Interviewer: The target is an anti-sigma factor antagonist from Planctomycetota, possibly a single domain of it: MPLSLLNIRRHDGYTRVEFVEKNILDEGNLHQIEQEIRTAIETEASPRVLICFKNVEHMSSAALGTLLALKDSIEKKSGELRLSNIDRRIYEMFVITKLNRLFSIHDSVEQAASSFTKK

The starting design is a 91-residue minibinder: QSKKKKFVKRFKRTLTKLFKKWIKYIEERLKENGDLDEEDVEFFKSFAEDFKEHQIDKFDKKVEKAGDDDDEDLEEEVEKFLKRFYSILFN

Folding the sequences together gives this model.
């Protein structure tokens, strides 16, 4: 089994996804990242997923497609996806391209966690 | 088959038009941002083109796998994607 790329932990009311080390989101690791997340929420009826991008230094166009597919899968289960701690340069790319409009993006894990819909 | 072929052609035309508008918007924003160098500009344009090609490839693969009875599911997926991408541009 390959080494895990993610540190996935259950918190009160949500699942937090963090990257184990500095990472570039591209086709080389996107399949494994997607599978680790899908496995972690597989048994949940309405998953609340928070992906913390603290260690993500670069993100390819393929990574955007994977995030959209995950968002779709989570929402199909009546869940919610939140993104946090996106590096300033990557966030500027989201804003310039309008891709920030596809996601719920927050400055911190705390803000993102507080944003999940109440009961 | 003619209905499916017509639908596929219409989707690709619509998608191409939306991506052209998106890329033009990106180019205009890049001109306004004087802090970006030529490598940054090329990265953003290439990113947008790769994203477009990736979405078209995914659609083509779904069309290849679709049987005659899958037309409603394919149309639903296409409408969902177009709605999302339209949201990028106009909302």
């Amino acid at each position: 089994m390959p080494l895990s790329l993610l540190n996935i932990r259950r918190h009160d009311g949500y699942t937090r996804v963090e990257f184990v080390e500095k990472n570039i989101l591209d086709e080389g690791n996107l399949h494994q990242i997607e599978q680790e997340i899908r496995t972690a929420i597989e048994t949940e009826a309405s998953p609340r997923v928070l992906i913390c991008f603290k260690n993500v230094e670069h993100m390819s166009s393929a990574a955007l497609g994977t995030l959209l597919a995950l968002k779709d899968s989570i929402e199909k289960k009546s869940g919610e996806l939140r993104l946090s701690n996106i590096d300033r340069r990557i966030y500027e790319m989201f804003v310039i391209t309008k891709l920030n409009r596809l996601f719920s993006i927050h400055d911190s894990v705390e803000q993102a966690a507080s944003s999940f819909t109440k009961k | 088959q003619s209905k499916k072929k017509k639908f596929v052609k219409r989707f690709k035309r619509t998608l191409t038009k939306l991506f052209k508008k998106w890329i033009k918007y990106i180019e205009e924003r890049l001109k306004e941002n004087g802090d970006l160098d030529e490598e940054d500009v090329e990265f953003f344009k290439s990113f947008a083109e790769d994203f477009k090609e990736h979405q078209i490839d995914k659609f083509d693969k779904k069309v290849e796998k679709a049987g005659d009875d899958d037309d409603e599911d394919l149309e639903e997926e296409v409408e969902k994607f177009l709605k999302r991408f339209y949201s990028i541009l106009f909302n």

Where do they meet?

Designer: On a mostly helical target surface, where nonpolar L64, L68, M93, I96, L99 and L102 lie among polar residues such as D72, R89, T97 and K98. The binder's first helix brings W22 and I26 to target T97, its second presents F43, F44, F47 and F51, and its third makes salt bridges and packs on target K98 and L102. Every structure and binding effect described here is a computed prediction, not a measurement.

Interviewer: What happens with F to D at position 47, D to G at 50 and F to L at 90?

Designer: Predicted affinity is much lower, with no reliable bound structure. Binder F47 rests on target S60, S61, L64 and M93, while binder D50 and F90 only graze the target. Burying a charge in place of that ring is the likeliest cause, though glycine may also weaken the helix. The starting design remains the baseline.

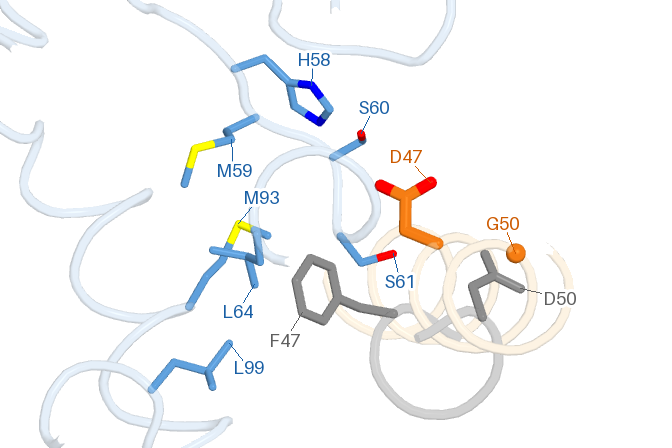
F to D at 47 and D to G at 50 near target S61, L64 and M93, with old side chains gray, new ones orange and target residues blue. Here and below, any dashes link polar atoms that lie close in one sampled model; the text goes by what most predictions agree on, which may be fewer bonds.

Interviewer: And V to A at position 8, F to Y at 44 and H to N at 54?

Designer: That set is predicted to be beneficial and becomes the baseline. Binder Y44 packs against target M93 and I96 as phenylalanine did, position 8 stays out of contact, and binder N54 now brushes target A62. Binder I88 gains a backbone hydrogen bond to target K98, while binder R84 loses its salt bridge to target E75. No single mutation can be credited.

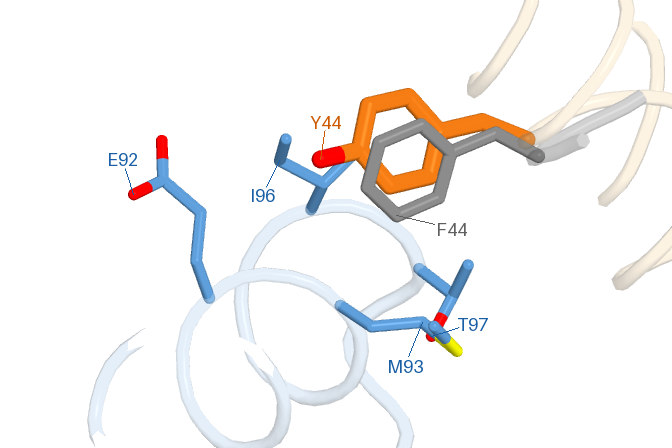
F to Y at 44 beside target M93 and I96.

Interviewer: What about I to M at position 26 with K to S at 58?

Designer: The pair is predicted to be strongly deleterious, leaving no dependable pose, and is dropped. Binder I26 packs on target T97, and binder K58 skims target G65, T66 and A69. Flexible methionine may fit less snugly, or serine may destabilize the second helix.

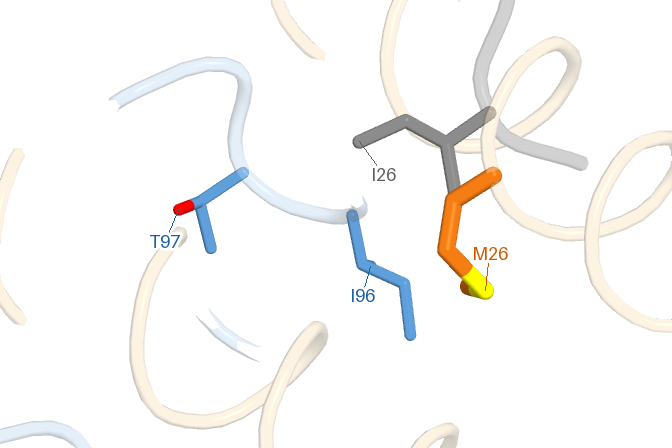
I to M at 26 beside target I96 and T97.

Interviewer: How does F to Y at position 81 fare?

Designer: It is predicted to be neutral, so the baseline stands. Neither ring makes steady contact with the target, which may be why the hydroxyl matters little. A salt bridge from binder E77 to target K76 disappears without evident cost.

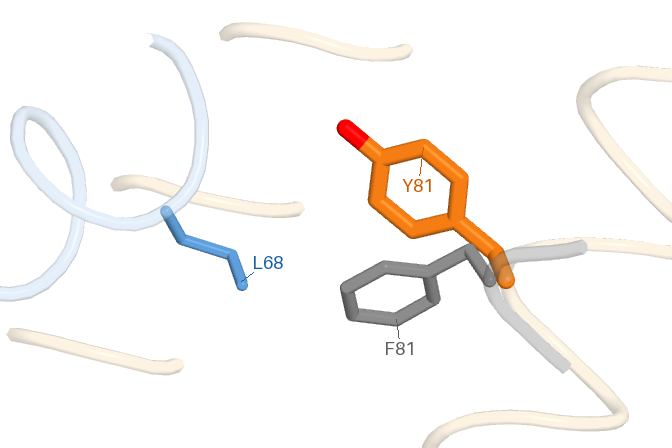
F to Y at 81 with target L68.

Interviewer: And K to R at position 80?

Designer: Predicted affinity is about the same, and lysine stays. It barely reaches target D72 in the baseline, whereas arginine forms a salt bridge there but also approaches positive target K76. Binder R84 regains target E75 and loses its packing on target L102. These gains and losses may cancel.

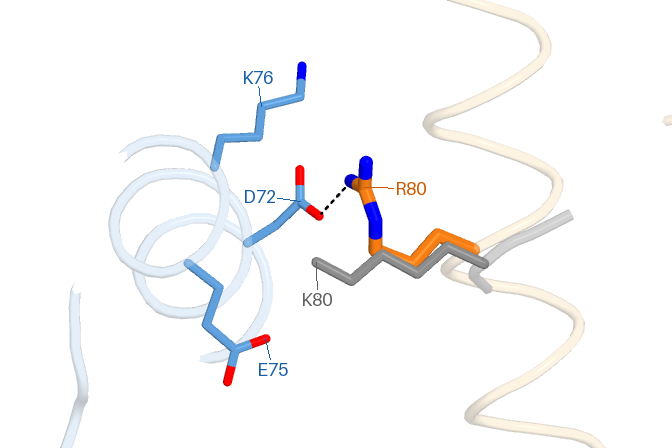
K to R at 80 near target D72, E75 and K76.

Interviewer: What does F to S at position 47 do?

Designer: Predicted affinity falls sharply, and the candidate is discarded. No trustworthy pose remains. Small, polar serine presumably cannot cover target L64 and M93 as the ring does. This lone mutation shows that removing the ring is damaging in the model even without adding a charge.

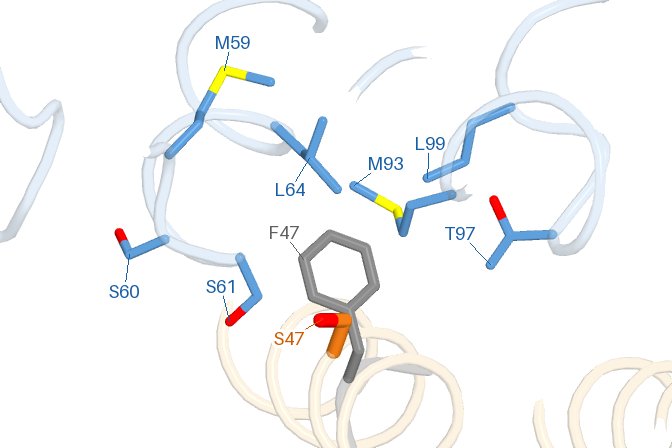
F to S at 47 facing target S60, S61, L64 and M93.

Interviewer: What about N to Q at position 91?

Designer: The prediction is neutral, and the mutation is not kept. Both versions of the binder's terminal residue form a backbone hydrogen bond to target R101, which should depend little on side-chain length.

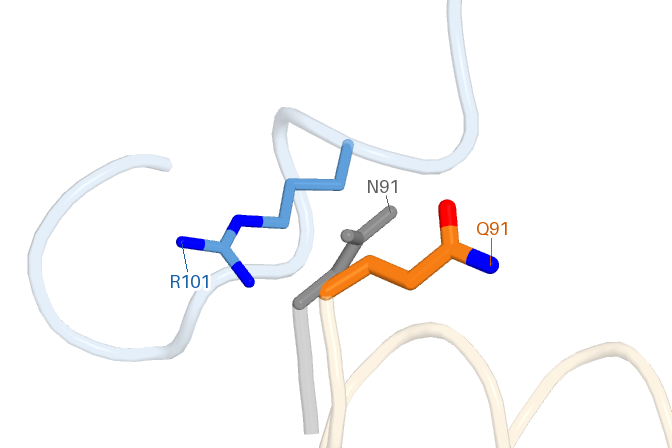
N to Q at 91 beside target R101.

Interviewer: And F to S at position 51?

Designer: That is predicted to be severely deleterious and is rejected. In the baseline, binder F51 lies against target L64 and L99; with serine, the complex cannot be placed reliably. Those leucines probably need a large nonpolar partner.

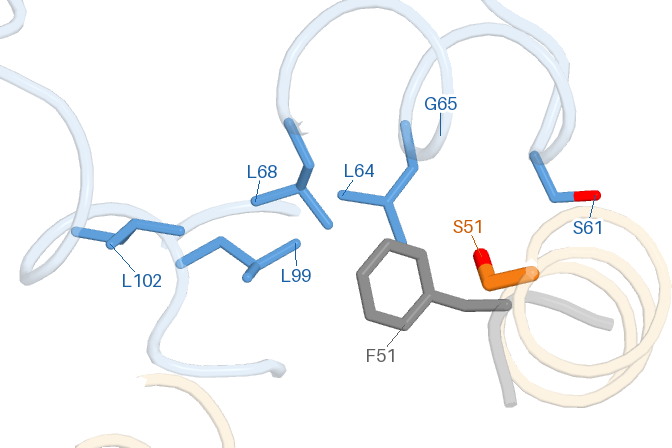
F to S at 51 facing target L64, L68 and L99.

Interviewer: Suppose it is F to Q at position 51?

Designer: Predicted affinity is again far lower, without a credible pose, so phenylalanine stays. Glutamine is longer than serine, but its amide finds no hydrogen-bond partner in leucine side chains. Length alone does not appear to replace the ring.

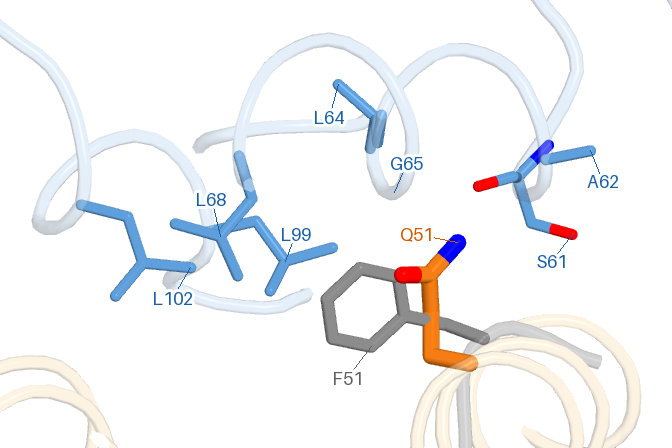
F to Q at 51, laid onto the earlier design's pose, near target L64, L68 and L99.

Interviewer: How about F to Y at positions 51 and 81, with I to K at 88?

Designer: This candidate is predicted to be strongly deleterious and is set aside, its pose unresolved. The mutation at 81 was neutral alone, so suspicion falls on the others. Binder Y51 could push a hydroxyl against the target's leucines, and binder K88 puts a positive charge where isoleucine packed on target K98 and L102.

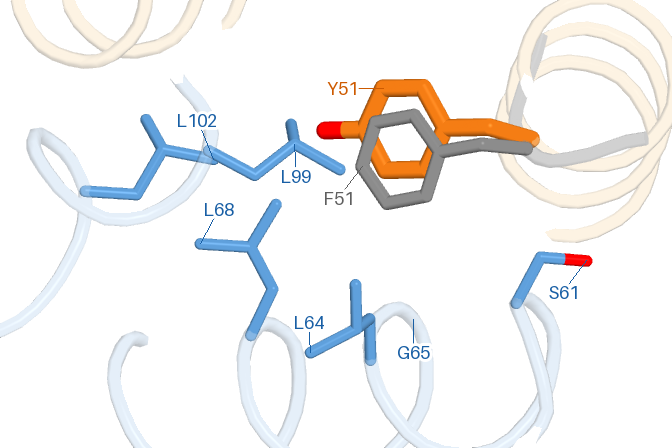
F to Y at 51, laid onto the earlier design's pose, near target L64, L68 and L99.

Interviewer: What of L to I at position 30 with R to G at 84?

Designer: Predicted affinity hardly moves, and the baseline holds. Binder position 30 loses target I96, and position 84 gives up packing on target L68 and L102 and a salt bridge to target D72. Binder I88 also loses its hydrogen bond. Relieving repulsion from target K71 may compensate, as may a new hydrogen bond from binder N54 to target S61.

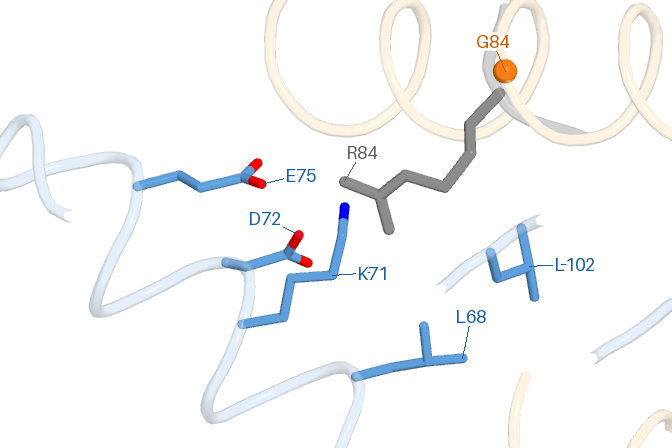
R to G at 84 near target L68, K71, D72 and L102.

Interviewer: And K to R at position 80, I to L at 88 and L to V at 89?

Designer: Together they are predicted to be neutral and are not adopted. Binder L88 keeps isoleucine's contacts with target K98 and L102 and adds target L99, while binder V89 grazes target K98 as leucine did. Binder R80 bridges to target D72, but the bridge from binder E77 to target K76 is lost. Similar nonpolar side chains seem interchangeable here.

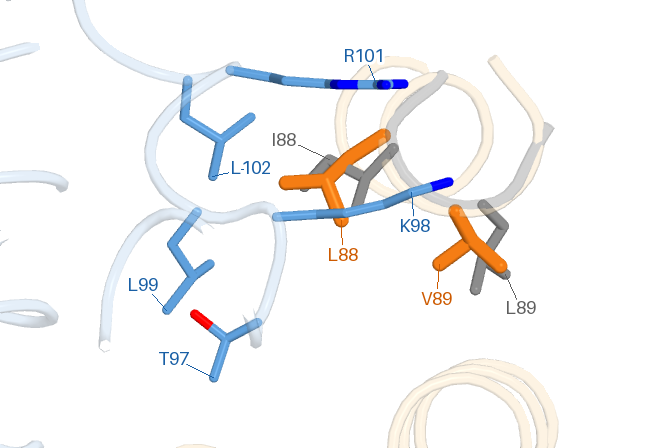
I to L at 88 and L to V at 89 near target K98, L99 and L102.

Interviewer: What happens with Y to W at position 44 and D to P at 50?

Designer: Predicted affinity is much lower, no convincing pose emerges, and neither is kept. Tryptophan may be too bulky for tyrosine's place on target M93 and I96. But although binder D50 hardly meets target S61, proline there could break the helix carrying binder F47 and F51.

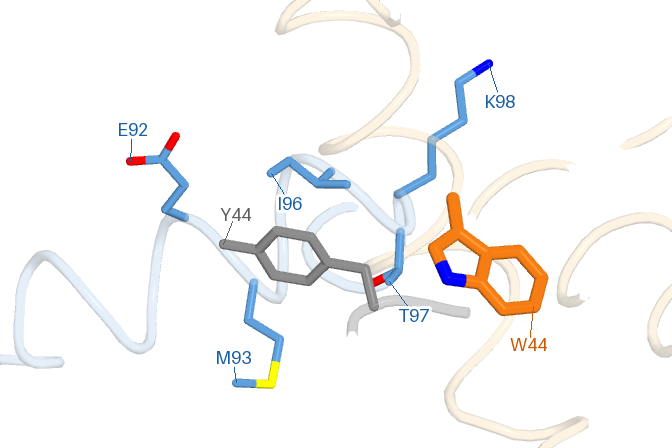
Y to W at 44, laid onto the earlier design's pose, beside target M93 and I96.

Interviewer: And Y to E at position 44 with Q to N at 55?

Designer: A strongly deleterious effect is predicted, so the baseline is unchanged. The binder has no reliable placement. Binder Q55 only skims target G65 and L68, so the likelier problem is charged glutamate against nonpolar target M93 and I96.

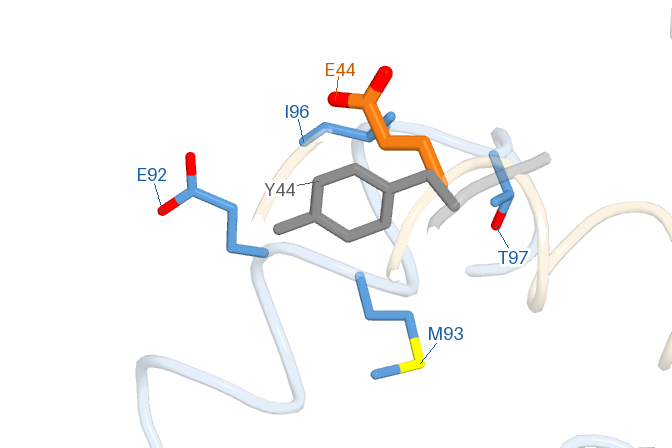
Y to E at 44, laid onto the earlier design's pose, beside target E92, M93 and I96.

Interviewer: What about F to Y at position 47, Q to K at 55 and R to G at 84?

Designer: Predicted affinity drops steeply, the pose becomes uncertain, and the candidate is dropped. Glycine at 84 was tolerated in another combination. The site around target L64 and M93 may not accept a hydroxyl on binder residue 47, but the new charge near target G65 and L68 could also contribute.

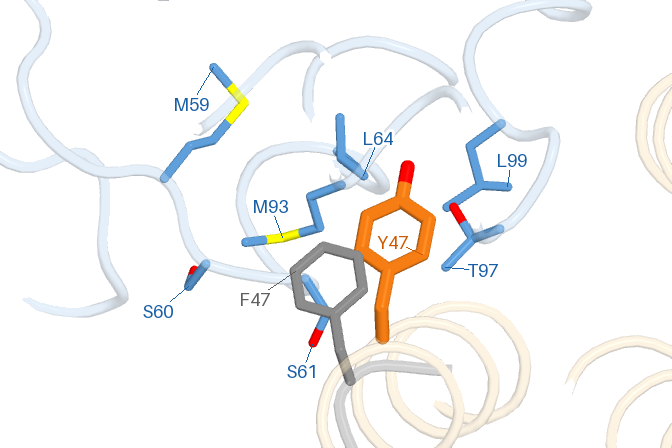
F to Y at 47, laid onto the earlier design's pose, facing target S60, S61, L64 and M93.

Interviewer: And Y to I at position 44 with S to L at 87?

Designer: Predicted affinity is much higher, making this the new baseline. Binder I44 keeps the packing on target M93 and I96, and position 87 has no steady contact before or after. Binder D40 gains a salt bridge to target R89, binder F47 reaches target L99, and the backbone hydrogen bond to target K98 shifts from binder I88 to L89. Compact isoleucine may let the helix settle better, and leucine favors a helix more than serine does, but their contributions cannot be separated.

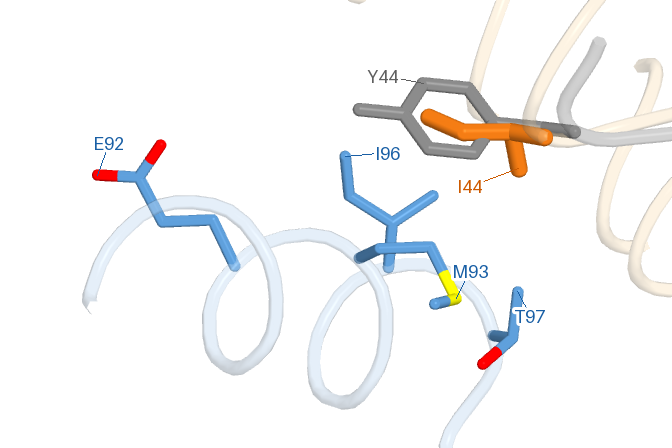
Y to I at 44 beside target M93 and I96.

Interviewer: What does D to R at position 40 do?

Designer: It is predicted to be beneficial and is carried forward. Aspartate's salt bridge to target R89 goes, but arginine packs along that residue and hydrogen-bonds to its backbone. Binder R29 gains a hydrogen bond to the backbone of target I96, though near positive target K98, and binder L30 packs on target I96. These gains apparently outweigh the like charges, the loss of binder F47 and F51 contacts with target L99, and the loss of binder L89's hydrogen bond.

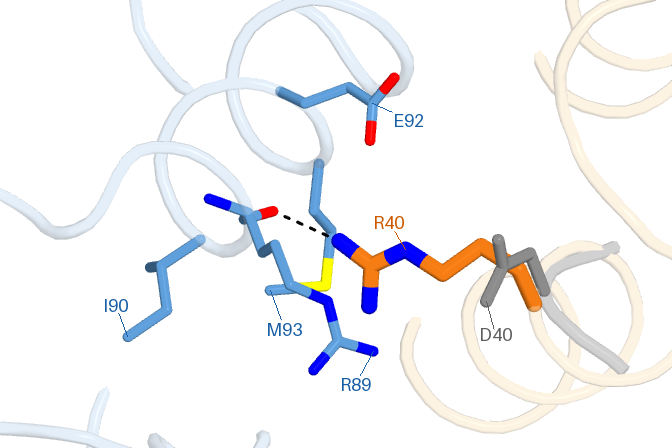
D to R at 40 near target R89, I90, E92 and M93.

Interviewer: Which design comes out best overall?

Designer: That last candidate: QSKKKKFAKRFKRTLTKLFKKWIKYIEERLKENGDLDEERVEFIKSFAEDFKENQIDKFDKKVEKAGDDDDEDLEEEVEKFLKRFYLILFN

Relative to the start, it has V to A at position 8, D to R at 40, F to I at 44, H to N at 54 and S to L at 87. Its predicted affinity is far higher, and its interface is modelled with confidence. Binder L87 now packs on target L102.

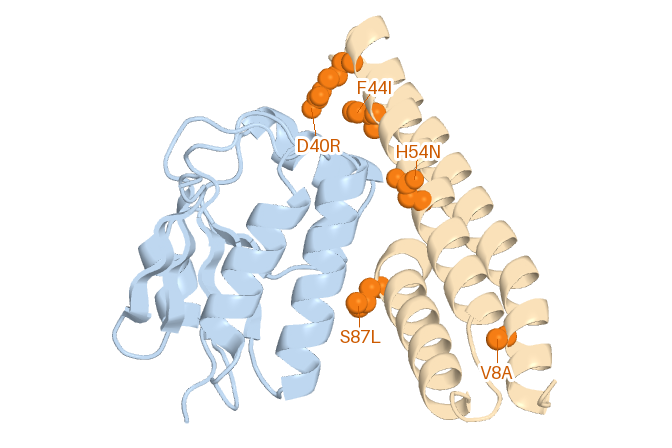
The final complex, with the target pale blue, the binder pale orange and side chains that differ from the start as orange spheres.

Interviewer: So what does this target want from a binder?

Designer: The predictions favor a nonpolar face on the binder's second helix: phenylalanine at 47 and 51 over target L64, M93 and L68, and isoleucine at 44 against target M93 and I96. Around that, the best design keeps binder W22 and I26 on target T97 and a nonpolar residue at 88 by target K98 and L102. Arginine at 40 is favored over aspartate, plausibly because it reaches the target's backbone. Salt bridges from the binder's third helix seem to matter less.

The predictions argue against small or polar replacements at 47 and 51. Tyrosine at either, glutamate or tryptophan at 44, lysine at 88 and proline at 50 also look risky, though each appears only alongside other mutations.